How do you grip a β-strand edge where backbone hydrogen-bonding groups, greasy side chains and arginines all sit close together? That is the problem at this site on the YokE-like PH domain-containing protein from Kurthia zopfii. The effects I describe come from structure prediction, not measurement, so real binding may differ.

Target: MGSMQDAERAILLEFPQEELLQQTLYDLHMNDHTTNVFKSETMFALTNLHLYICTIEDEKTVIESFPFNEIQAVFRRTRILSGEEIIFFTDQGRQSLSHIEEGCPISFMHAVQQKLGRSFSSPA

Starting minibinder: QKKREKRKERRRKVLKEMIEFIIELLGELEKGGKNENELADEFRNQNFSFIFPKPFLNAKASNVQEVLTAIAPDLESELERLEKQ

In silico complex, binder last:
């Protein structure tokens, strides 16, 4: 029953009325450790005001939000064999996706670029 | 006053993580075990995009190593400035 639609719905329910969803990236990672395989689903959602990160593991959903002034750097790389990886450096630490199943990392990166525009010594 | 100190500490923490990440990337490039020409070919086949504060924002760099080497001193200088405060 979960998946990308459940993550998107959870994020949409967290929005204040003035917030608009603009782009998403969806990551699905199957962890095969010990006796059980469990899946970890993560959605990065970019709005006009925040980056939201929704994580779903074992039917438990956690949503975090980051205003754009807490995003200090973003890296994206495409490897021929490894696929797409995007890494955000935020005031809460490093946030990354490396098993992206849906969404366009290049387009997402461009949208983030339009939101960011500060030097290391600013703003306040 | 506590708000300013908390913001300063968060910023310092992020800068350290960014420096560590840059060192990891440079190390991965070195671990490629390839001569300079083979390493250059590998970079041409990888797409990198970076967003940093304005001086480095959207630099159209086709050489990731040059970009990473250029920004590391700036990050170290900013970290020293924050520690001095």
């Amino acid at each position: 029953m979960g998946s990308m639609q459940d993550a998107e719905r959870a994020i949409l329910l967290e929005f204040p009325q003035e917030e608009l969803l603009q782009q998403t990236l969806y990551d699905l990672h199957m962890n095969d450790h010990t006796t059980n395989v469990f899946k970890s689903e993560t959605m990065f959602a970019l709005t006009n005001l925040h980056l939201y990160i929704c994580t779903i593991e074992d039917e438990k959903t956690v949503i975090e939000s980051f205003p754009f002034n807490e995003i200090q750097a973003v890296f994206r790389r495409t490897r021929i064999l490894s696929g797409e990886e995007i890494i955000f450096f935020t005031d809460q630490g490093r946030q990354s996706l490396s098993h992206i199943e849906e969404g366009c990392p290049i387009s997402f990166m461009h949208a983030v670029q339009q939101k960011l525009g500060r030097s290391f010594s600013s703003p306040a | 006053q506590k708000k300013r100190e908390k913001r300063k500490e968060r910023r310092r923490k992020v800068l350290k993580e960014m420096i560590e990440f840059i060192i990891e990337l440079l190390g991965e490039l070195e671990k490629g075990g390839k001569n300079e020409n083979e390493l250059a070919d590998e970079f041409r086949n990888q797409n990198f995009s970076f967003i940093f504060p304005k001086p480095f924002l959207n630099a159209k760099a086709s050489n990731v190593q040059e970009v990473l080497t250029a920004i590391a001193p700036d990050l170290e200088s900013e970290l020293e400035r924050l520690e001095k405060q």

The binder lays its first helix across target Phe75, Ile87 and Phe89, and pairs a short strand with target Val74 through Thr78. Each mutant is compared with the parent, meaning the best design so far.

Start with R10L/R11K/L25I/R81K. Binder Arg10 rests on target Asp91 and Leu25 on target Phe75, while Arg11 and Arg81 have no lasting contact. The predicted verdict is reduced binding. The mutant has no reliable placement, so I can only suspect the lost charge near the aspartate or the altered side-chain branching.

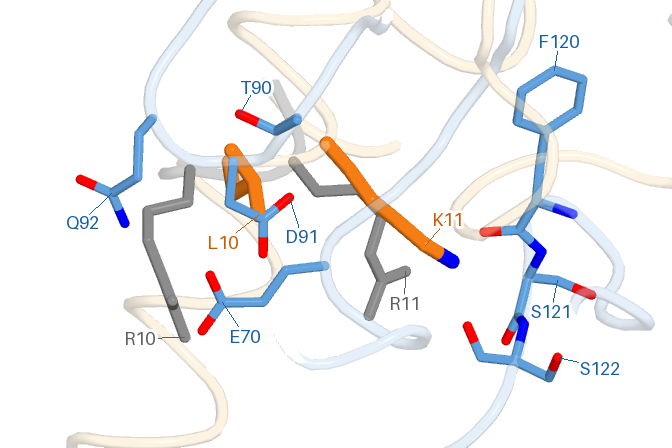
R10L/R11K overlaid on the parent's pose near target Asp91 and Gln92, with old side chains gray, new ones orange and target residues blue. Dashes in these pictures mark polar contacts in a single prediction; only those that persist from model to model count as bonds in the text.

In R7E/E24M/I51A/N58S, binder Arg7 starts out free, Glu24 salt-bridges target Arg94, and Asn58 hydrogen-bonds to target Gln113. Binder Ile51 pairs with target Val74 and nestles against Met109, Val112, Gln113 and Leu116. Here's what the set does: it lowers predicted affinity. No dependable pose emerges. Alanine probably underfills that hydrophobic patch, though polar contacts are removed too.

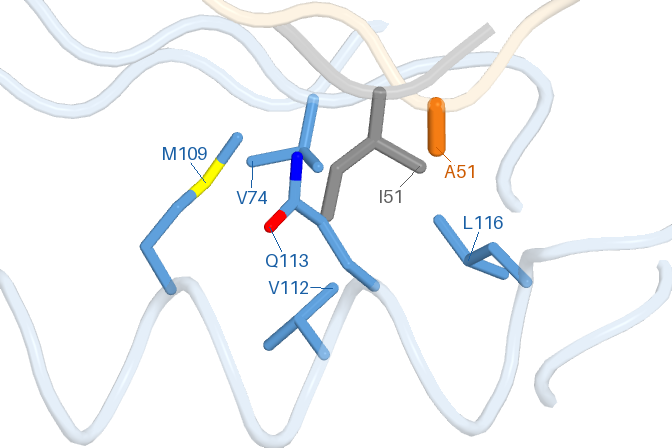
I51A beside target Val74, Met109, Val112, Gln113 and Leu116.

F21M/K54S changes binder Phe21, which sits among target Phe75, Ile87, Phe89 and Arg94, and Lys54, which has no steady partner. Once these are in place, the binder is expected to hold more loosely. Its position becomes uncertain, plausibly because flexible methionine cannot replace a flat ring in this aromatic cluster.

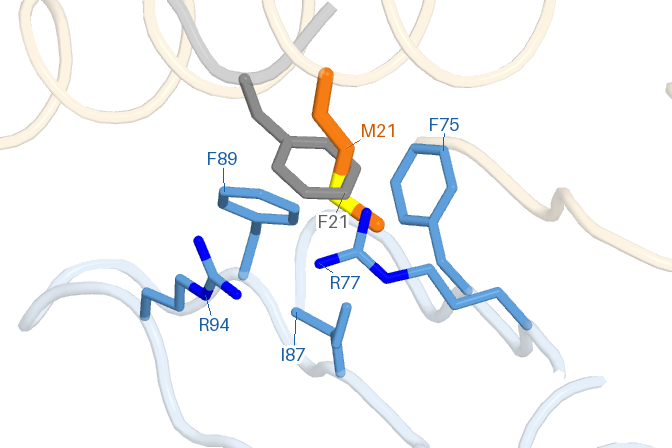
F21M among target Phe75, Arg77, Ile87, Phe89 and Arg94.

N47Y/F50I alters the binder strand, where Asn47 pairs with the target's Thr78 backbone and Phe50 leans on target Phe75. The computed verdict is essentially unchanged binding, so the parent stays. The pose shifts: Tyr47 loses contact and Ile50 just grazes target Arg118. Binder Met18 and Ile22 now reach target Phe75, which may compensate.

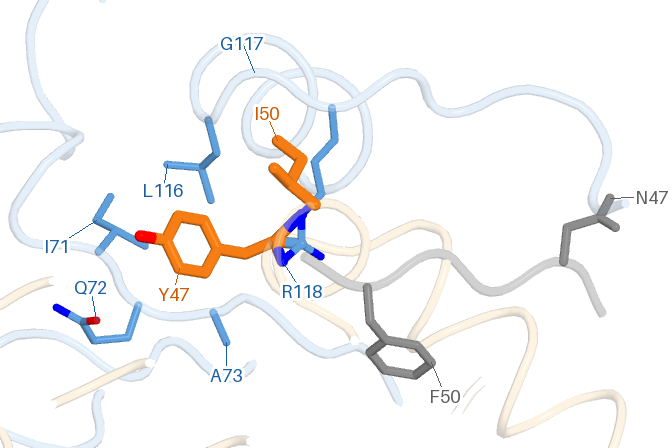
N47Y/F50I, with the old binder overlaid on the new pose, near target Gln72, Ala73 and Arg118.

Next is E28Y/S49W. Binder Glu28 salt-bridges target Arg77 and Arg79, while Ser49 hydrogen-bonds to target Arg76 and touches Met109. In the model, this pair lowers affinity. There is no trustworthy pose, and either lost charge pairing or crowding by tryptophan could be responsible.

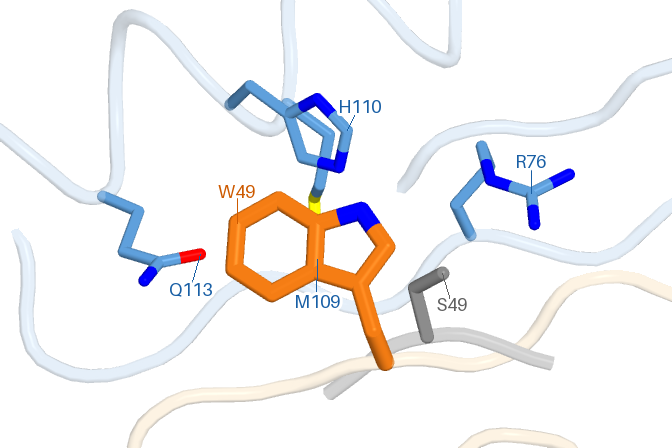
S49W overlaid on the parent's pose near target Arg76, Met109 and Gln113.

F43W/V67A changes two binder residues with no steady target contact. With both in place, the binder is predicted to bind much more tightly, and this becomes the parent. The pose shifts, and Ala67 meets target Phe120 while Trp43 stays off the target. Binder Met18 gains target Phe75, and Phe21 gains target Arg77. The smaller alanine may make room for Phe120, but tryptophan could also help indirectly.

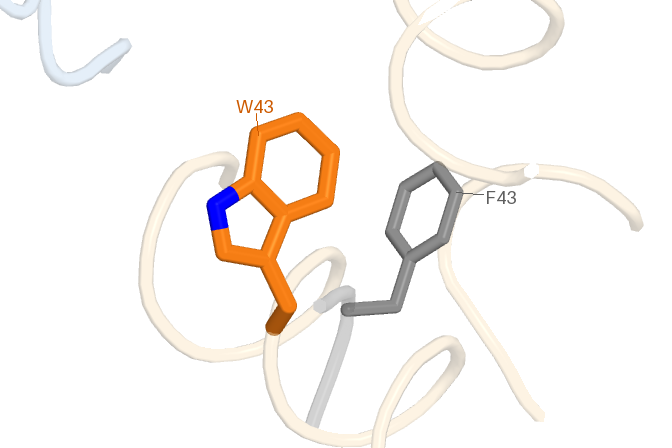
F43W, with the old binder overlaid on the new pose and no target residue near enough to draw.

Now take R10Y/Q46Y/S49F/I51H. Binder Arg10 contacts target Asp91 and Gln92, Gln46 and Ser49 hydrogen-bond to target Arg76, and Ile51 pairs with target Val74 beside Met109 and Val112. The modelled verdict is reduced binding. Tyr10 keeps its neighbours and Tyr46 finds target Arg77, but the strand slips: Phe49 now pairs with target Val74, and His51 with target Gln72. The large ring may be claiming isoleucine's old patch, at the expense of helix packing on target Phe75 and Arg77.

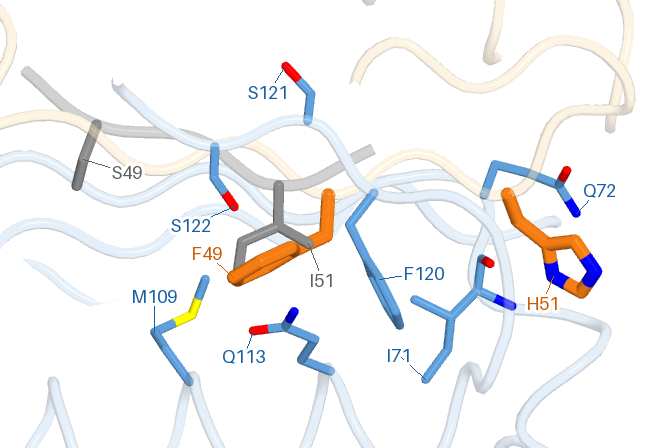
I51H/S49F, with the old binder overlaid on the new pose, near target Gln72, Met109, Gln113 and Phe120.

In R11Q/N47K/F48I/R81S, binder Arg11 skims target Asp91, Asn47 pairs with target Thr78, Phe48 lies against target Arg77, and Arg81 is free. The set raises predicted affinity and is carried forward. Lys47 and Ile48 keep those partners, while Gln11 and Ser81 contribute little or no contact. Binder Glu28 and Glu42 pick up target Arg79. Those gains may help, as may isoleucine's preference for strands, but no mutation is isolated.

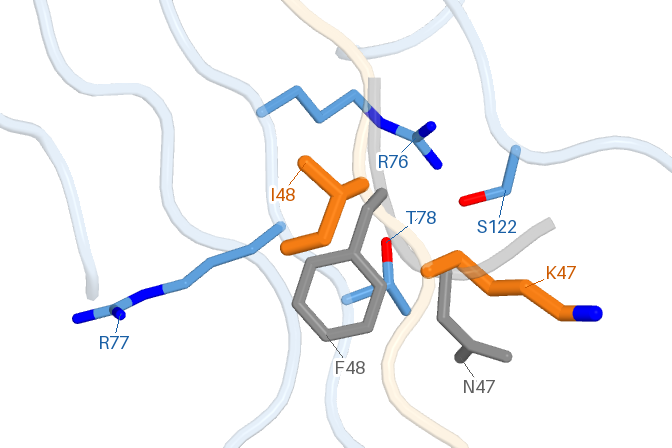
N47K/F48I alongside target Arg76, Arg77 and Thr78.

Consider E42Y/F52Y/K54H/V64Q. Binder Glu42 hydrogen-bonds to the target loop from Ile80 to Ser82, and Phe52 covers target Ala73 and Phe75. Binder Lys54 is free and Val64 brushes target Ser122. Once mutated, the binder is expected to bind far more loosely. Both tyrosines make only glancing contact, and His54 and Gln64 make none that lasts. Losing the loop bonds and putting a hydroxyl beside a nonpolar surface are both plausible costs.

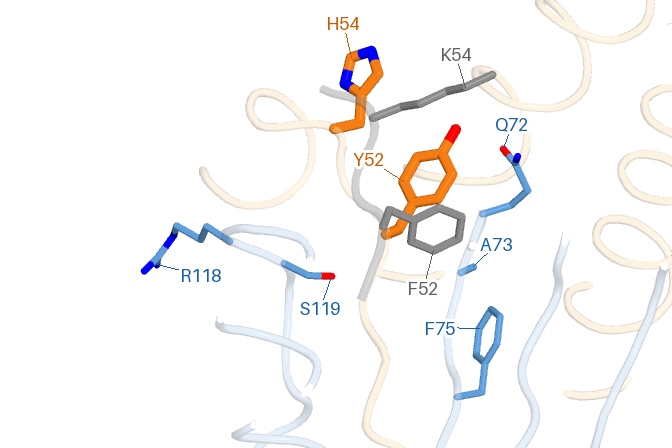
F52Y/K54H near target Gln72, Ala73, Phe75 and Arg118.

F50M/N63M replaces binder Phe50, now touching target Phe75 and Phe120, and Asn63, which grazes target Pro123. The predicted verdict is sharply reduced binding. With no credible pose to inspect, I can't tell which methionine is responsible.

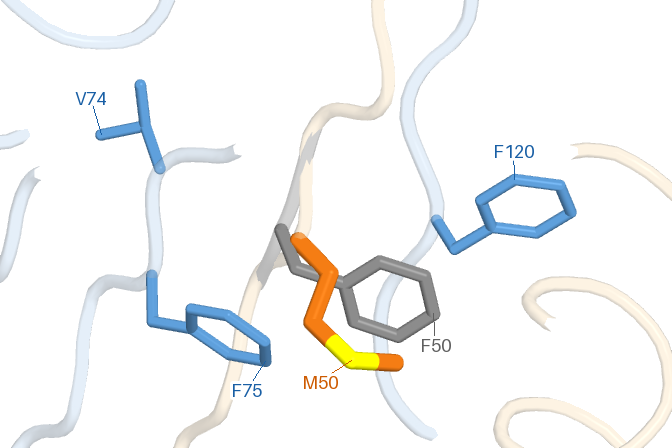
F50M beside target Val74, Phe75 and Phe120.

R10Q/V14W/E17D/F50L combines Phe50 with three helix positions. Binder Arg10 touches target Asp91, Val14 sits on target Phe89, Thr90 and Asp91, and Glu17 lightly contacts target Phe89 and Arg94. Here the model lowers affinity steeply. Asp17 gains a salt bridge to target Arg94 and Leu50 still touches target Phe75, but Gln10 makes only faint contact and Trp14 leaves target Phe89. Tryptophan may be too bulky to seat where valine does.

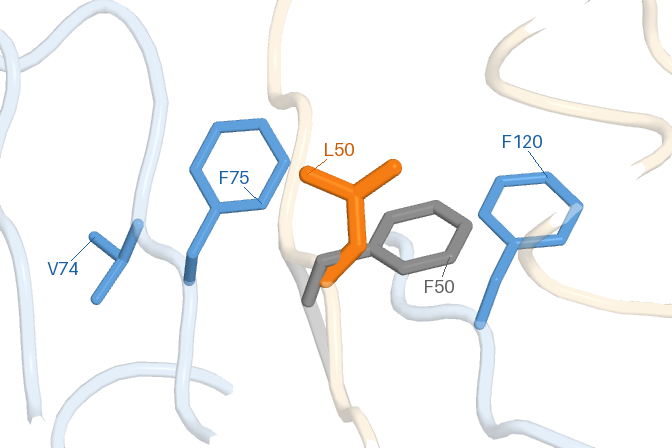
F50L beside target Val74, Phe75 and Phe120.

F50N changes only the binder ring that contacts target Phe75 and Phe120. With asparagine there, the binder is predicted to hold far more loosely. Asn50 finds no steady partner, the pose shifts, and binder Glu42 loses its contacts with target Arg79 and Leu81. I infer that a polar amide is a poor match for these aromatic neighbours.

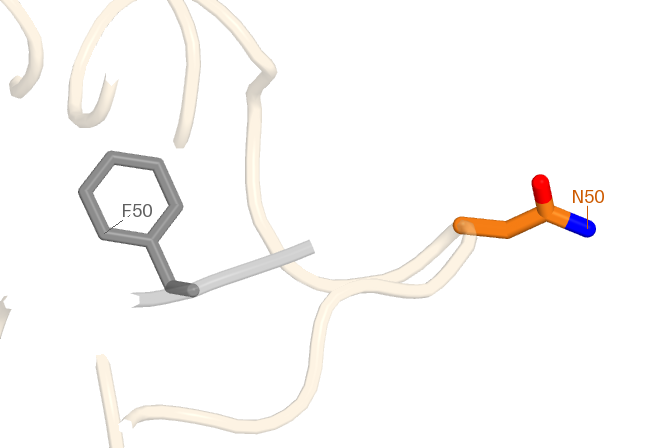
F50N, with the old binder overlaid on the new pose and no target residue within drawing range.

Q46M/F50Q/I51N/V64W changes binder Gln46, which hydrogen-bonds to target Arg79, and Val64, which brushes target Ser122. It also replaces Phe50 and Ile51, which face the target's aromatic rings and its Met109 patch, respectively. The computed verdict is greatly reduced binding. No convincing pose remains, and the likeliest cause is placing amides against both greasy surfaces.

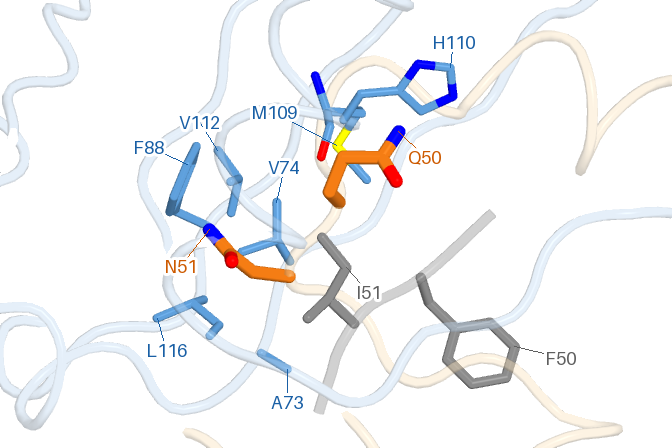
I51N/F50Q overlaid on the parent's pose near target Val74, Met109, Val112 and Leu116.

Q46V alone removes the binder glutamine that hydrogen-bonds to and rests against target Arg79. Here's what it does: it raises predicted affinity, giving a new parent. Val46 merely skims target Thr78 and Arg79, and binder Glu42 loses bonds to the target loop. However, binder Glu24 gains a salt bridge to target Arg77, and Ala59 reaches target Phe120. The benefit looks indirect, perhaps from β-branched valine steadying the entry to the strand.

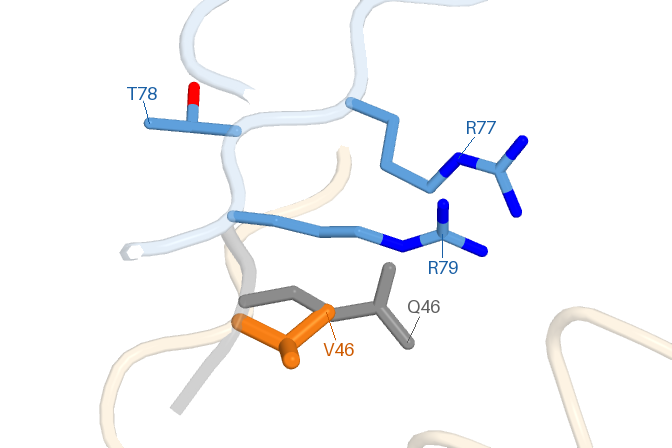
Q46V next to target Arg77, Thr78 and Arg79.

In F21Y/K47E/F50A/F52L, binder Phe21 starts in the cluster around target Phe75 and Phe89, and Lys47 pairs with target Thr78. Binder Phe50 and Phe52 both touch target Phe75 and engage the tail around target Phe120. After these changes, modelled binding is far looser. Tyr21 hydrogen-bonds to target Arg77, Glu47 salt-bridges target Arg76, and Ala50 and Leu52 still reach target Phe75. But binder Phe56 and Ala59 lose target Phe120, so the new polar bonds may not repay the lost packing.

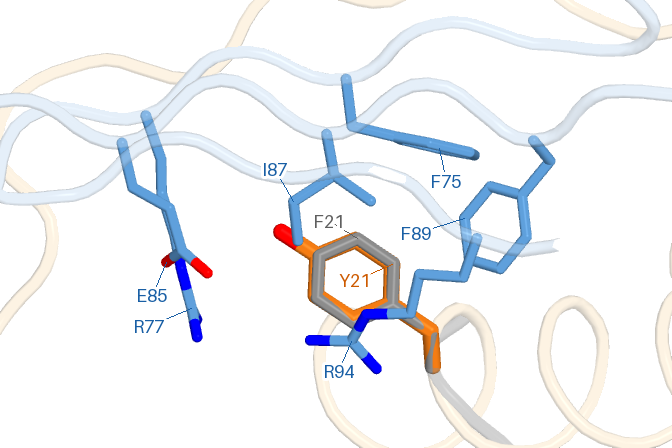
F21Y among target Phe75, Arg77, Ile87 and Phe89.

R44V/K47E changes binder Arg44, which has no steady contact, and Lys47, paired with target Thr78. The predicted verdict is much weaker binding. Val44 takes over Thr78, while Glu47 pairs with and salt-bridges target Arg76. The pose shifts, and binder Phe21 and Ile22 lose target Arg77 and Phe75, respectively. A slipped strand register probably outweighs the attractive charge pair.

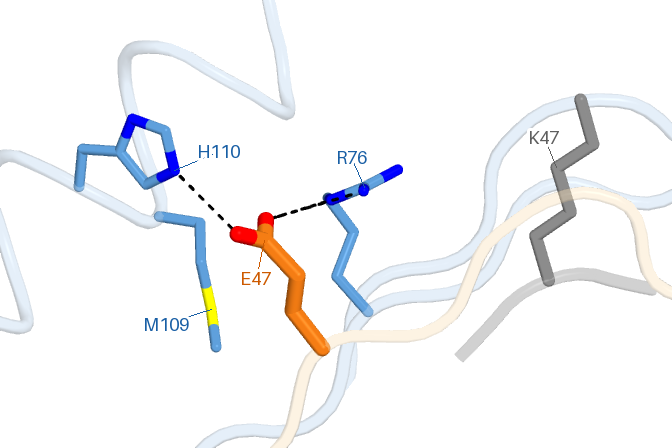
K47E, with the old binder overlaid on the new pose, near target Arg76, Met109 and His110.

With E28L/F50A/K54R/A61E, binder Glu28 starts out bridging target Arg77 and Arg79, and Phe50 contacts target Phe75 and Phe120 through Ser122. Binder Lys54 and Ala61 graze target Phe120 and Pro123, respectively. This set leaves predicted affinity about the same, so the parent stays. Leu28 and Arg54 make only light contact, but Ala50 keeps target Phe75 and pairs with the Phe120 backbone. Binder Glu61 also meets target Phe120, and Glu42 regains the target loop. Those gains may offset the losses, so the ring at binder position 50 appears replaceable in some settings.

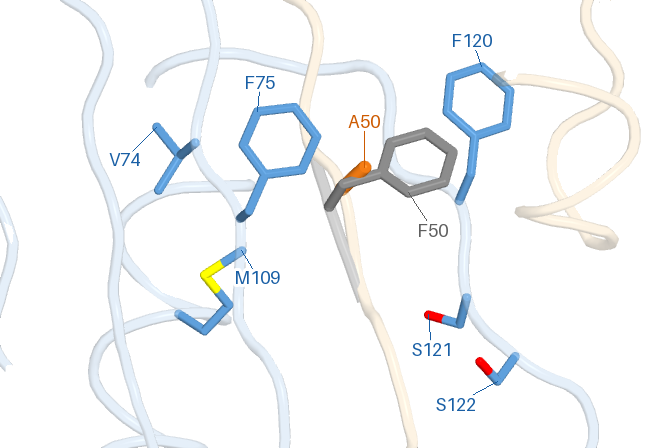
F50A near target Phe75, Phe120, Ser121 and Ser122.

The best design overall carries R11Q/F43W/Q46V/N47K/F48I/V67A/R81S. It has a confidently modelled interface and is predicted to bind far better than the start.

Final sequence: QKKREKRKERQRKVLKEMIEFIIELLGELEKGGKNENELADEWRNVKISFIFPKPFLNAKASNVQEALTAIAPDLESELESLEKQ

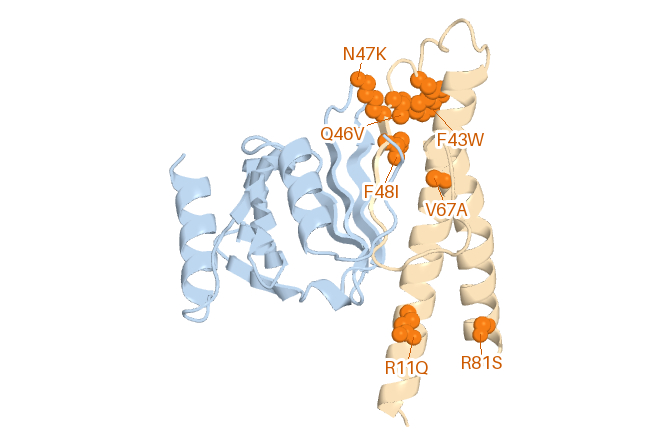
The final complex, with the target pale blue, the binder pale orange and side chains changed from the start as orange spheres.

So what does this target want? The predictions favor a binder strand held in register, with Lys47, Ser49 and Ile51 paired to target Thr78, Arg76 and Val74. They favor hydrophobic cover around target Phe75 and Phe89, supplied by binder Val14, Met18, Phe21, Ile22, Leu25, Phe50 and Phe52, with Ile51 filling the patch by target Met109 and Leu116. Small Ala59 and Ala67 accommodate target Phe120, valine suits binder position 46, and binder Glu24 and Glu28 complement target Arg77 and Arg79, though Glu28 appears negotiable.

The clearest thing to avoid is a polar amide at binder position 50. Mutants with bulky residues at binder positions 14 or 49, small or polar ones at 51, replacements for Phe21 or Phe52, or glutamate at 47 also fare worse, although each carries other mutations. In these predictions, an extra salt bridge is seldom worth disturbed packing or a slipped strand.